Changes to an antibody Fv against a Clostridium kluyveri DUF4351 protein

The binder, an antibody Fv, covers a surface of the DUF4351 domain-containing protein from Clostridium kluyveri where a short hydrophobic loop lies between helices rich in acidic and basic side chains. All structures and binding outcomes here come from computation, and none from experiment.

Target: MYKKLYKESKYEKYVKEEILMQSSLYRKPYEKDIQQGRKEEKVETVLKFLTKRFGILPDEIRGKIEKLDMINLDIILDKVLEYKDLDDLKKFLH

Starting Fv: VH: EVQLVESGGGLVQPGGSLRLSCAASGFTLNSPNAHWVRQAPGKGLEWVASIYPQLGLTSYADSVKGRFTISADTSKNTAYLQMNSLRAEDTAVYYCARYGTDPETFTQGEYWGQGTLVTVSS VL: DIQMTQSPSSLSASVGDRVTITCRASQSVLFLVAWYQQKPGKAPKLLIYSADTLQSGVPSRFSGSRSGTDFTLTISSLQPEDFATYYCQQTYKSPYTFGQGTKVEIK

In silico complex, binder last:
Amino acid sequence: MYKKLYKESKYEKYVKEEILMQSSLYRKPYEKDIQQGRKEEKVETVLKFLTKRFGILPDEIRGKIEKLDMINLDIILDKVLEYKDLDDLKKFLH
Amino acid sequence: EVQLVESGGGLVQPGGSLRLSCAASGFTLNSPNAHWVRQAPGKGLEWVASIYPQLGLTSYADSVKGRFTISADTSKNTAYLQMNSLRAEDTAVYYCARYGTDPETFTQGEYWGQGTLVTVSS
Amino acid sequence: DIQMTQSPSSLSASVGDRVTITCRASQSVLFLVAWYQQKPGKAPKLLIYSADTLQSGVPSRFSGSRSGTDFTLTISSLQPEDFATYYCQQTYKSPYTFGQGTKVEIK
């Protein structure tokens, strides 16, 4: 893809392009897409465990979990078995 | 043995009111949350309302918003559905569903009562 | 509101048959779909939650799957006690809507 091997090596950016584009510009969006995909997968994991523990989650809790960053999602996963009710979880989300 | 008992149904005229109760006995609730689902004669299931008492959250189907109020008394393990301004299309069997743990089998799950019939007719 | 379009509305099958029922959500609901069984005169019973997770005590011949916004309940070998009406429900966003139901009848 990158004729580019041109200005930056290798393709350090192998999947690259424009020219031109500069491979760092391409890697920035690619890394962002990967991080978003990893977050979405973790959101689903958290929601699956919480649904098993508490049944149907209210819109507010589900919505807040969908918006969490990776660090807070990991904290919830580490503690998912310790929550006794949704109020315990809500305290963490605030 | 886990049992949910709905009560308060009956025959009522349009514009009238009823208060349904859903009492839980024989199991430990994971939370005092409750859901009401109704089923008109010969029809499918329709979600009506949910309450999450410890969170202070309620939600309602658009068809009942402003007319129905879900509430709970956690000290009595009981949820309620106050139904005002009843209409013919509210005629249904009303089920209560709750998520809890059966203390004998330790099975977590969604448990349903047998339903209470509400008939709204002139 | 999110619509859950369930098909077929009814089907006839024999004991031992593989039965497949589908639901399509009108928008993304992630995996947050439940399946219920209801017999005449009885309350619904939860079979599957989170698209593919079997509720405790439900026979392993029941399974669920998801592809995008399409959800499937499968009974691998139909038993006499499985003749009932089945409903899907999205549990993602209120109103937590149900499909219209699928009646599974003896052939």

Binder residues carry H: for the heavy chain or L: for the light chain, and residues without a prefix are the target's. Numbering is sequential along each chain. Each step is compared with the parent sequence, the best design so far.

Step 1, L:S50K/L:D52Q in CDR-L2, comes out behind in the prediction. L:Ser50 rests against Lys48, and the lysine adds a hydrogen bond to that residue's backbone while taking over the Thr51 contact from L:Tyr49. The glutamine gives up the salt bridge from L:Asp52 to Lys48. Added positive charge may suit this lysine-rich helix poorly.

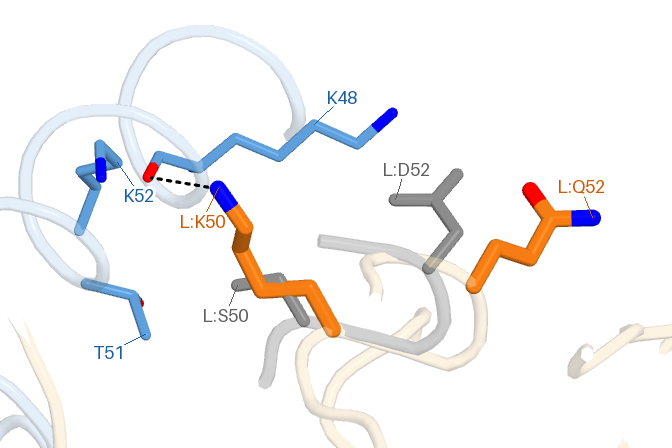
L:S50K/L:D52Q beside Lys48, Thr51 and Lys52, with old side chains gray, new ones orange and target residues blue. Each close-up shows one of several predicted models, with close polar atoms joined by dashes; some don't hold up in repeat predictions, and the text doesn't count them.

Step 2, L:D52T/L:Y96F, leaves the prediction about level, and the parent sequence stands. The Lys48 salt bridge disappears again. In CDR-L3, phenylalanine stays against Ile56 but lacks the hydroxyl for hydrogen bonds to Asp59 and the Leu57 backbone. These polar contacts appear dispensable.

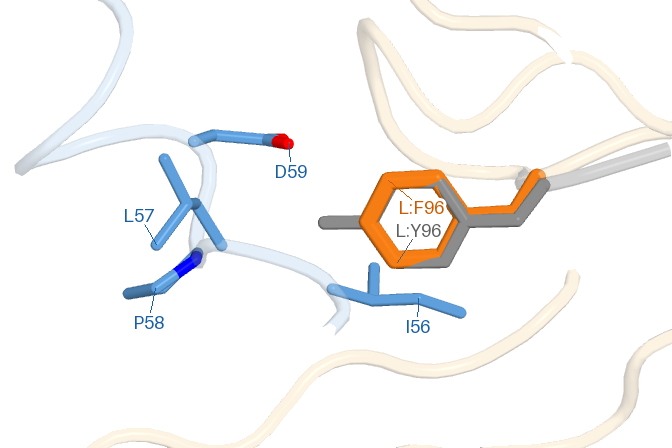
L:Y96F with Ile56, Leu57, Pro58 and Asp59.

Step 3, L:L32R/L:Y49G/L:S94M, is a large predicted loss. In the parent sequence, L:Leu32 lies against Arg62, framework residue L:Tyr49 covers Thr51 and Lys52, and L:Ser94 hydrogen-bonds to Asp59. The variant cannot be placed reliably, so charge repulsion at Arg62 and the missing ring are only possible causes.

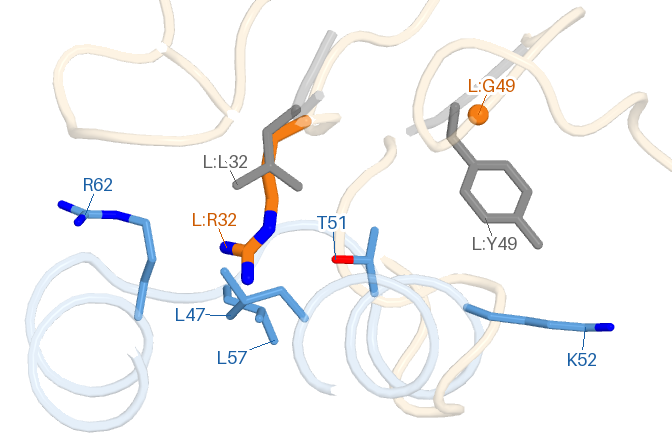
L:L32R/L:Y49G overlaid on the parent pose near Thr51, Lys52 and Arg62.

Step 4, H:L55K/H:Y99V/L:Y49V, has little predicted effect and is not kept. In CDR-H2, lysine trades leucine's packing against Leu86, Asp87 and Lys90 for an Ile61 contact and a salt bridge to Asp87. In CDR-H3, H:Tyr99 spans Lys52 to Gly55, whereas valine reaches only Phe54. L:Val49 merely grazes Thr51 and Lys52. The new salt bridge may offset the lost packing.

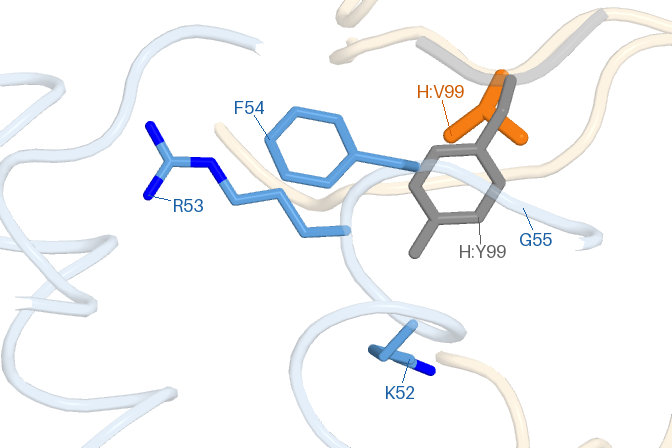
H:Y99V near Lys52 through Gly55, with the old binder overlaid on the new pose.

Step 5, H:Y99E/L:F31K/L:Y92K, is strongly disfavored by the calculation. It removes the rings of H:Tyr99, of L:Phe31 on Glu44, Leu47 and Lys48, and of L:Tyr92, which packs and hydrogen-bonds with Arg62 and Glu66. Charged side chains probably replace that packing poorly, but no dependable pose emerges to show which change matters.

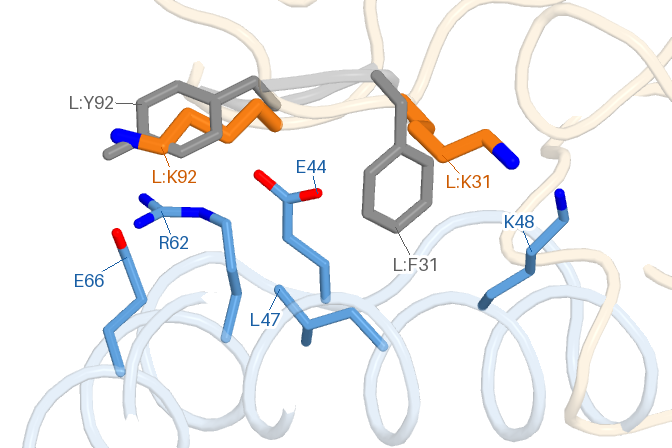
L:Y92K/L:F31K overlaid on the parent pose with Glu44, Leu47, Lys48, Arg62 and Glu66.

Step 6, H:Q54D/H:P103D/H:Q108L, comes out about even and is set aside. Aspartate replaces a hydrogen bond to Asp85 with a like charge beside it, while H:Leu108 settles on Lys52, which glutamine only brushes. H:Asp103, like the proline, makes no lasting contact. H:Tyr99 gains Ile56 but loses Arg53, Phe54 and its bond to the Lys52 backbone. These effects may cancel.

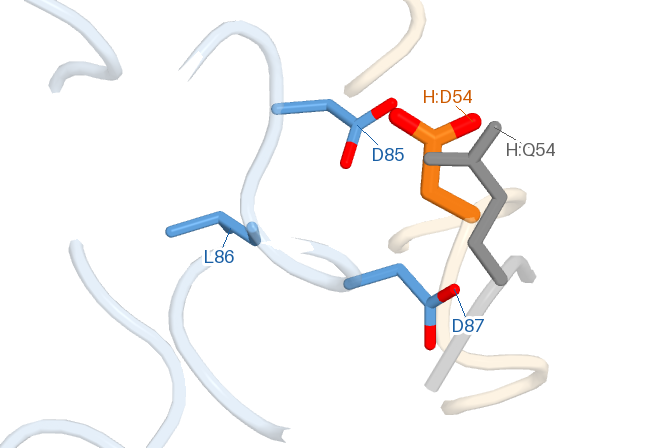
H:Q54D beside Asp85, Leu86 and Asp87.

Step 7, H:Y52I/H:Q108S, falls far behind in the prediction. H:Tyr52 hydrogen-bonds to the Ile56 backbone and lies against Leu57, Pro58 and Leu86, of which isoleucine retains only Pro58. H:Ser108 is as marginal to the interface as the glutamine, so the missing CDR-H2 tyrosine is the likelier cause.

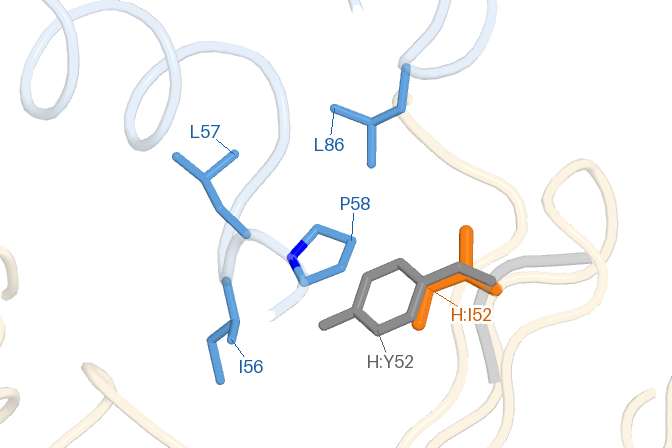
H:Y52I with Ile56, Leu57, Pro58 and Leu86.

Step 8, L:F31Y/L:Y92N/L:Y96W, is expected to hurt. L:Tyr31 keeps Glu44 but leaves Leu47 and Lys48, and the shorter L:Asn92 holds Arg62 without reaching Glu66. L:Trp96 keeps only Ile56, as phenylalanine does in step 2, which points toward the other changes or to tryptophan's bulk.

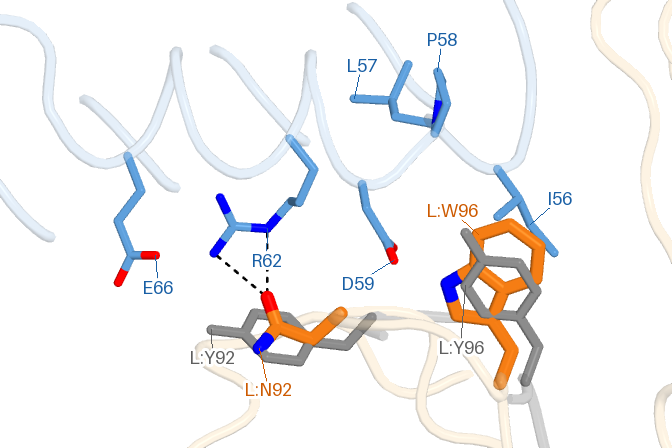
L:Y92N/L:Y96W with Ile56 through Asp59, Arg62 and Glu66.

Step 9, H:G100I/L:L30R, brings a predicted gain and becomes the parent sequence. In CDR-L1, leucine touches only Glu66, whereas arginine forms salt bridges with Glu40, Glu44 and Glu66. A long cationic side chain suits this acidic cluster and plausibly outweighs some packing lost elsewhere. H:Ile100 has no stable target contact, though an indirect contribution remains possible.

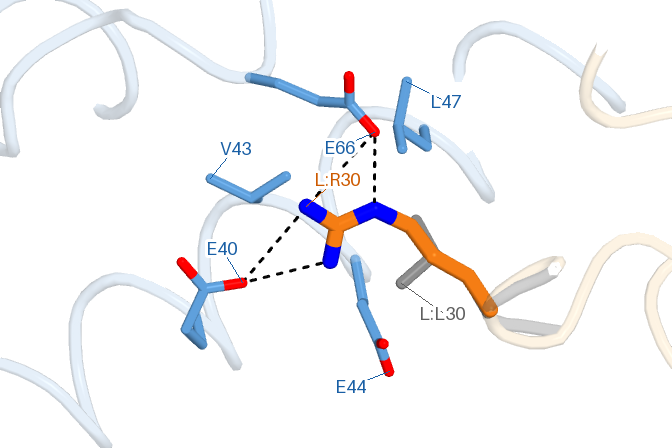
L:L30R among Glu40, Val43, Glu44, Leu47 and Glu66.

Step 10, H:Q54K/H:L55F/H:L57Y, is roughly neutral in the calculation and is not adopted. Lysine turns the Asp85 hydrogen bond into a salt bridge, phenylalanine keeps leucine's partners, and tyrosine adds Ile61 to Pro58 and Glu60. The contacts do not explain why these additions bring no gain.

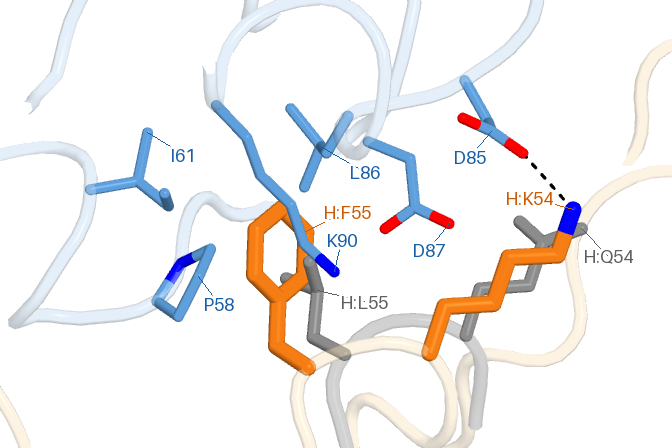
H:L55F/H:Q54K near Ile61, Asp85, Leu86, Asp87 and Lys90.

For step 11, H:Y52K/H:Y99H, the predicted effect is negative. Lysine still reaches Pro58 and Leu86 but loses the Ile56 backbone bond, and H:Gln54 parts from Asp85. Histidine stays on Phe54 and Gly55, bonding to the backbone of Arg53 instead of Lys52. Together with step 7, this suggests that H:Tyr52 is hard to replace.

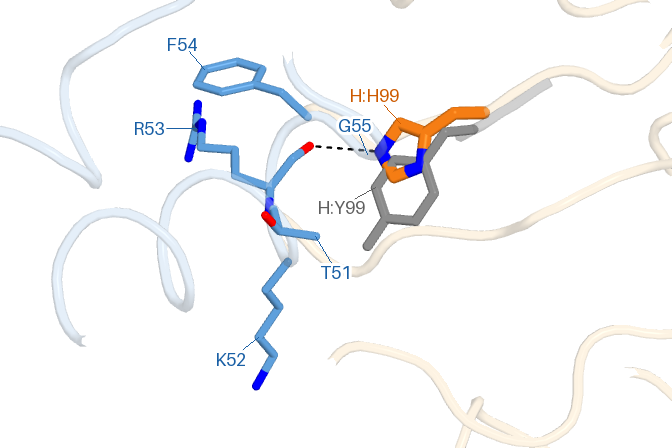
H:Y99H beside Thr51 through Gly55.

Step 12, H:L55F/H:Y99W/L:Y96D, roughly ties in the prediction, so the parent sequence stays. Phenylalanine gains Pro58 and leaves Asp87, and tryptophan reproduces the contacts of H:Tyr99. L:Asp96 hardly reaches Ile56, and L:Ser94 loses a hydrogen bond to Asp59. H:Tyr52 also loses its Ile56 backbone bond, so that bond alone is unlikely to explain the tyrosine's value.

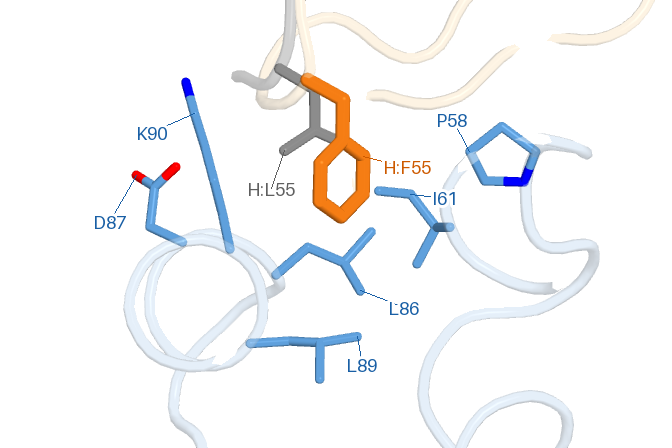
H:L55F with Pro58, Ile61, Leu86, Asp87 and Lys90.

Step 13, H:T101S/H:Q108L/L:K93S, is favored by the calculation and is carried forward. Threonine bonds to the Arg53 backbone, while H:Ser101 bonds to the Lys52 backbone and leans on Arg53. H:Leu108 and L:Ser93 only skim the target. Nearby, H:Phe106 now packs against Phe49, Lys52 and Arg53, so the gain may come from a better seated CDR-H3.

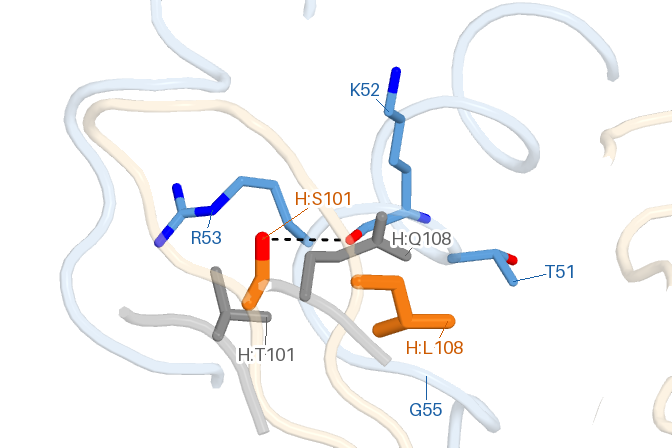
H:T101S/H:Q108L with Thr51, Lys52, Arg53 and Gly55.

Step 14, H:Q54K/H:F106Q, makes little predicted difference and is dropped. Lysine lies against Asp85 and Asp87 without glutamine's hydrogen bond. H:Gln106 keeps Leu81 and its own backbone's bond to Lys52 but gives up the ring's other packing. New hydrogen bonds from H:Ser31 and H:Asn33 to Asp85, and from H:Ser101 to Arg53, may compensate.

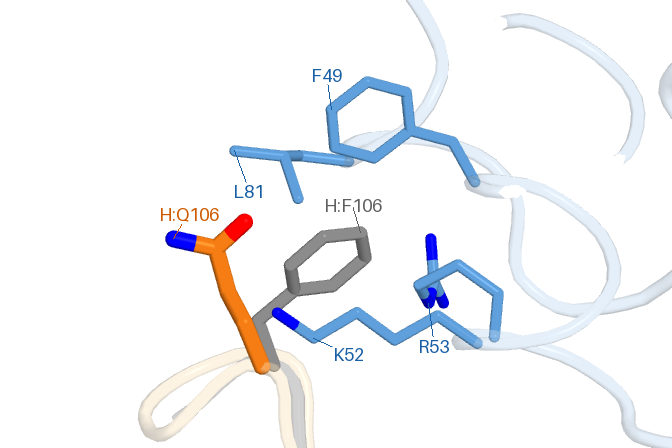
H:F106Q among Phe49, Lys52, Arg53 and Leu81.

Step 15, H:Q54S/L:F31I/L:Y96F, comes out ahead in the prediction and becomes the parent sequence. Serine stays against Asp85 but hydrogen-bonds to the Asp87 backbone instead. Isoleucine keeps Glu44 and Lys48, while L:Leu32 takes over Leu47 and L:Arg30 gains Val43. L:Phe96 again retains only Ile56. The smaller side chains may let their neighbours fit better, though no change is tested alone.

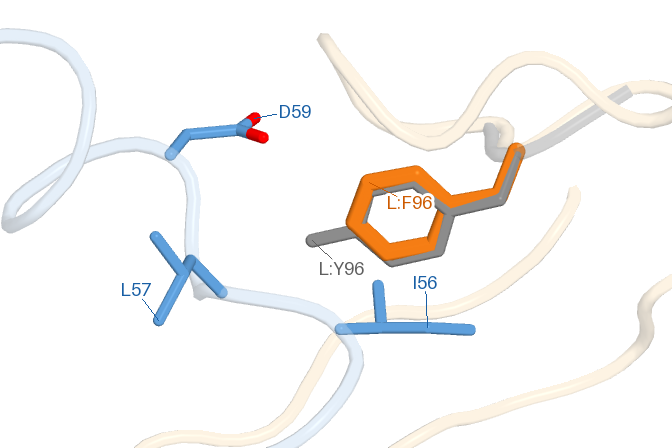
L:Y96F near Ile56, Leu57 and Asp59, with the old binder overlaid on the new pose.

Step 16, H:S54G/H:L55I/L:S50I, leaves the prediction about unchanged and is not kept. Glycine loses the Asp87 backbone bond, and H:Ile55 loses Ile61. L:Ile50 extends serine's Lys48 contact to Thr51 and Lys52, while the L:Asp52 salt bridge disappears. The added packing may balance the lost polar contacts.

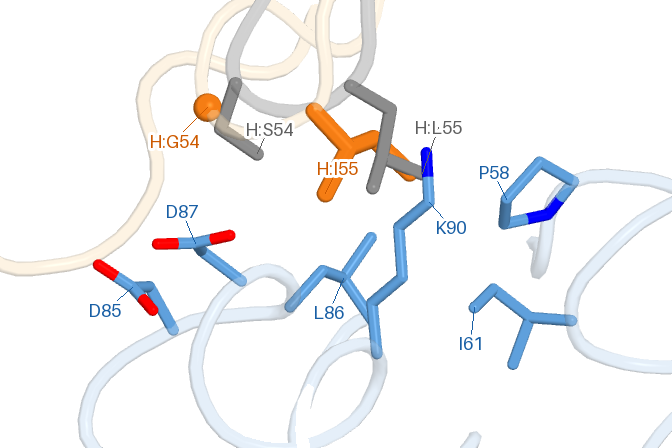
H:L55I/H:S54G near Ile61, Asp85, Leu86, Asp87 and Lys90.

The best design comes from step 15 and carries H:Q54S/H:G100I/H:T101S/H:Q108L and L:L30R/L:F31I/L:K93S/L:Y96F. It is far ahead of the start in the prediction, and its interface is modelled with confidence.

Final Fv: VH: EVQLVESGGGLVQPGGSLRLSCAASGFTLNSPNAHWVRQAPGKGLEWVASIYPSLGLTSYADSVKGRFTISADTSKNTAYLQMNSLRAEDTAVYYCARYISDPETFTLGEYWGQGTLVTVSS VL: DIQMTQSPSSLSASVGDRVTITCRASQSVRILVAWYQQKPGKAPKLLIYSADTLQSGVPSRFSGSRSGTDFTLTISSLQPEDFATYYCQQTYSSPFTFGQGTKVEIK

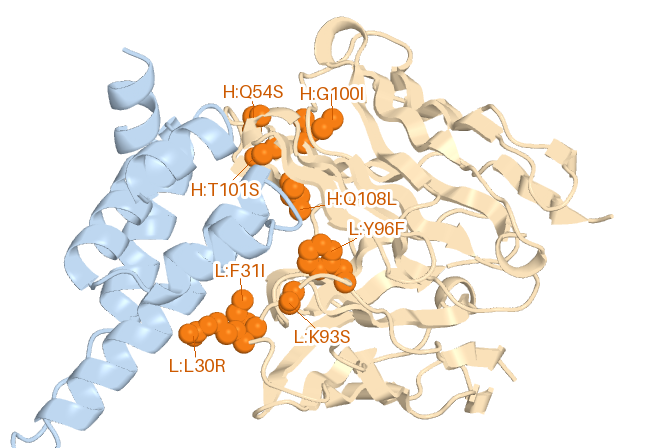
The final complex, with the target pale blue, the binder pale orange and side chains that differ from the start as orange spheres.

The predictions favor a binder that covers the Gly55 to Pro58 loop with aromatic and hydrophobic side chains and matches the charges on the flanking helices. Because changes come in groups, each position's role is an inference. The strongest cases are H:Tyr52 against the loop and Leu86, L:Tyr92 across Arg62 and Glu66, and L:Arg30 at the acidic cluster. The favored design also has small hydrogen-bonding residues, H:Ser54 and H:Ser101, next to target backbone, and hydrophobic L:Ile31 and L:Leu32 along the helix bearing Leu47.

The calculation tolerates varied side chains in place of H:Leu55, H:Tyr99 and L:Phe96, and the Lys48 salt bridge appears optional. It disfavors combinations that replace H:Tyr52 or L:Tyr92, exchange several interface rings for charged residues, or bring positive charge toward Lys48 and Arg62.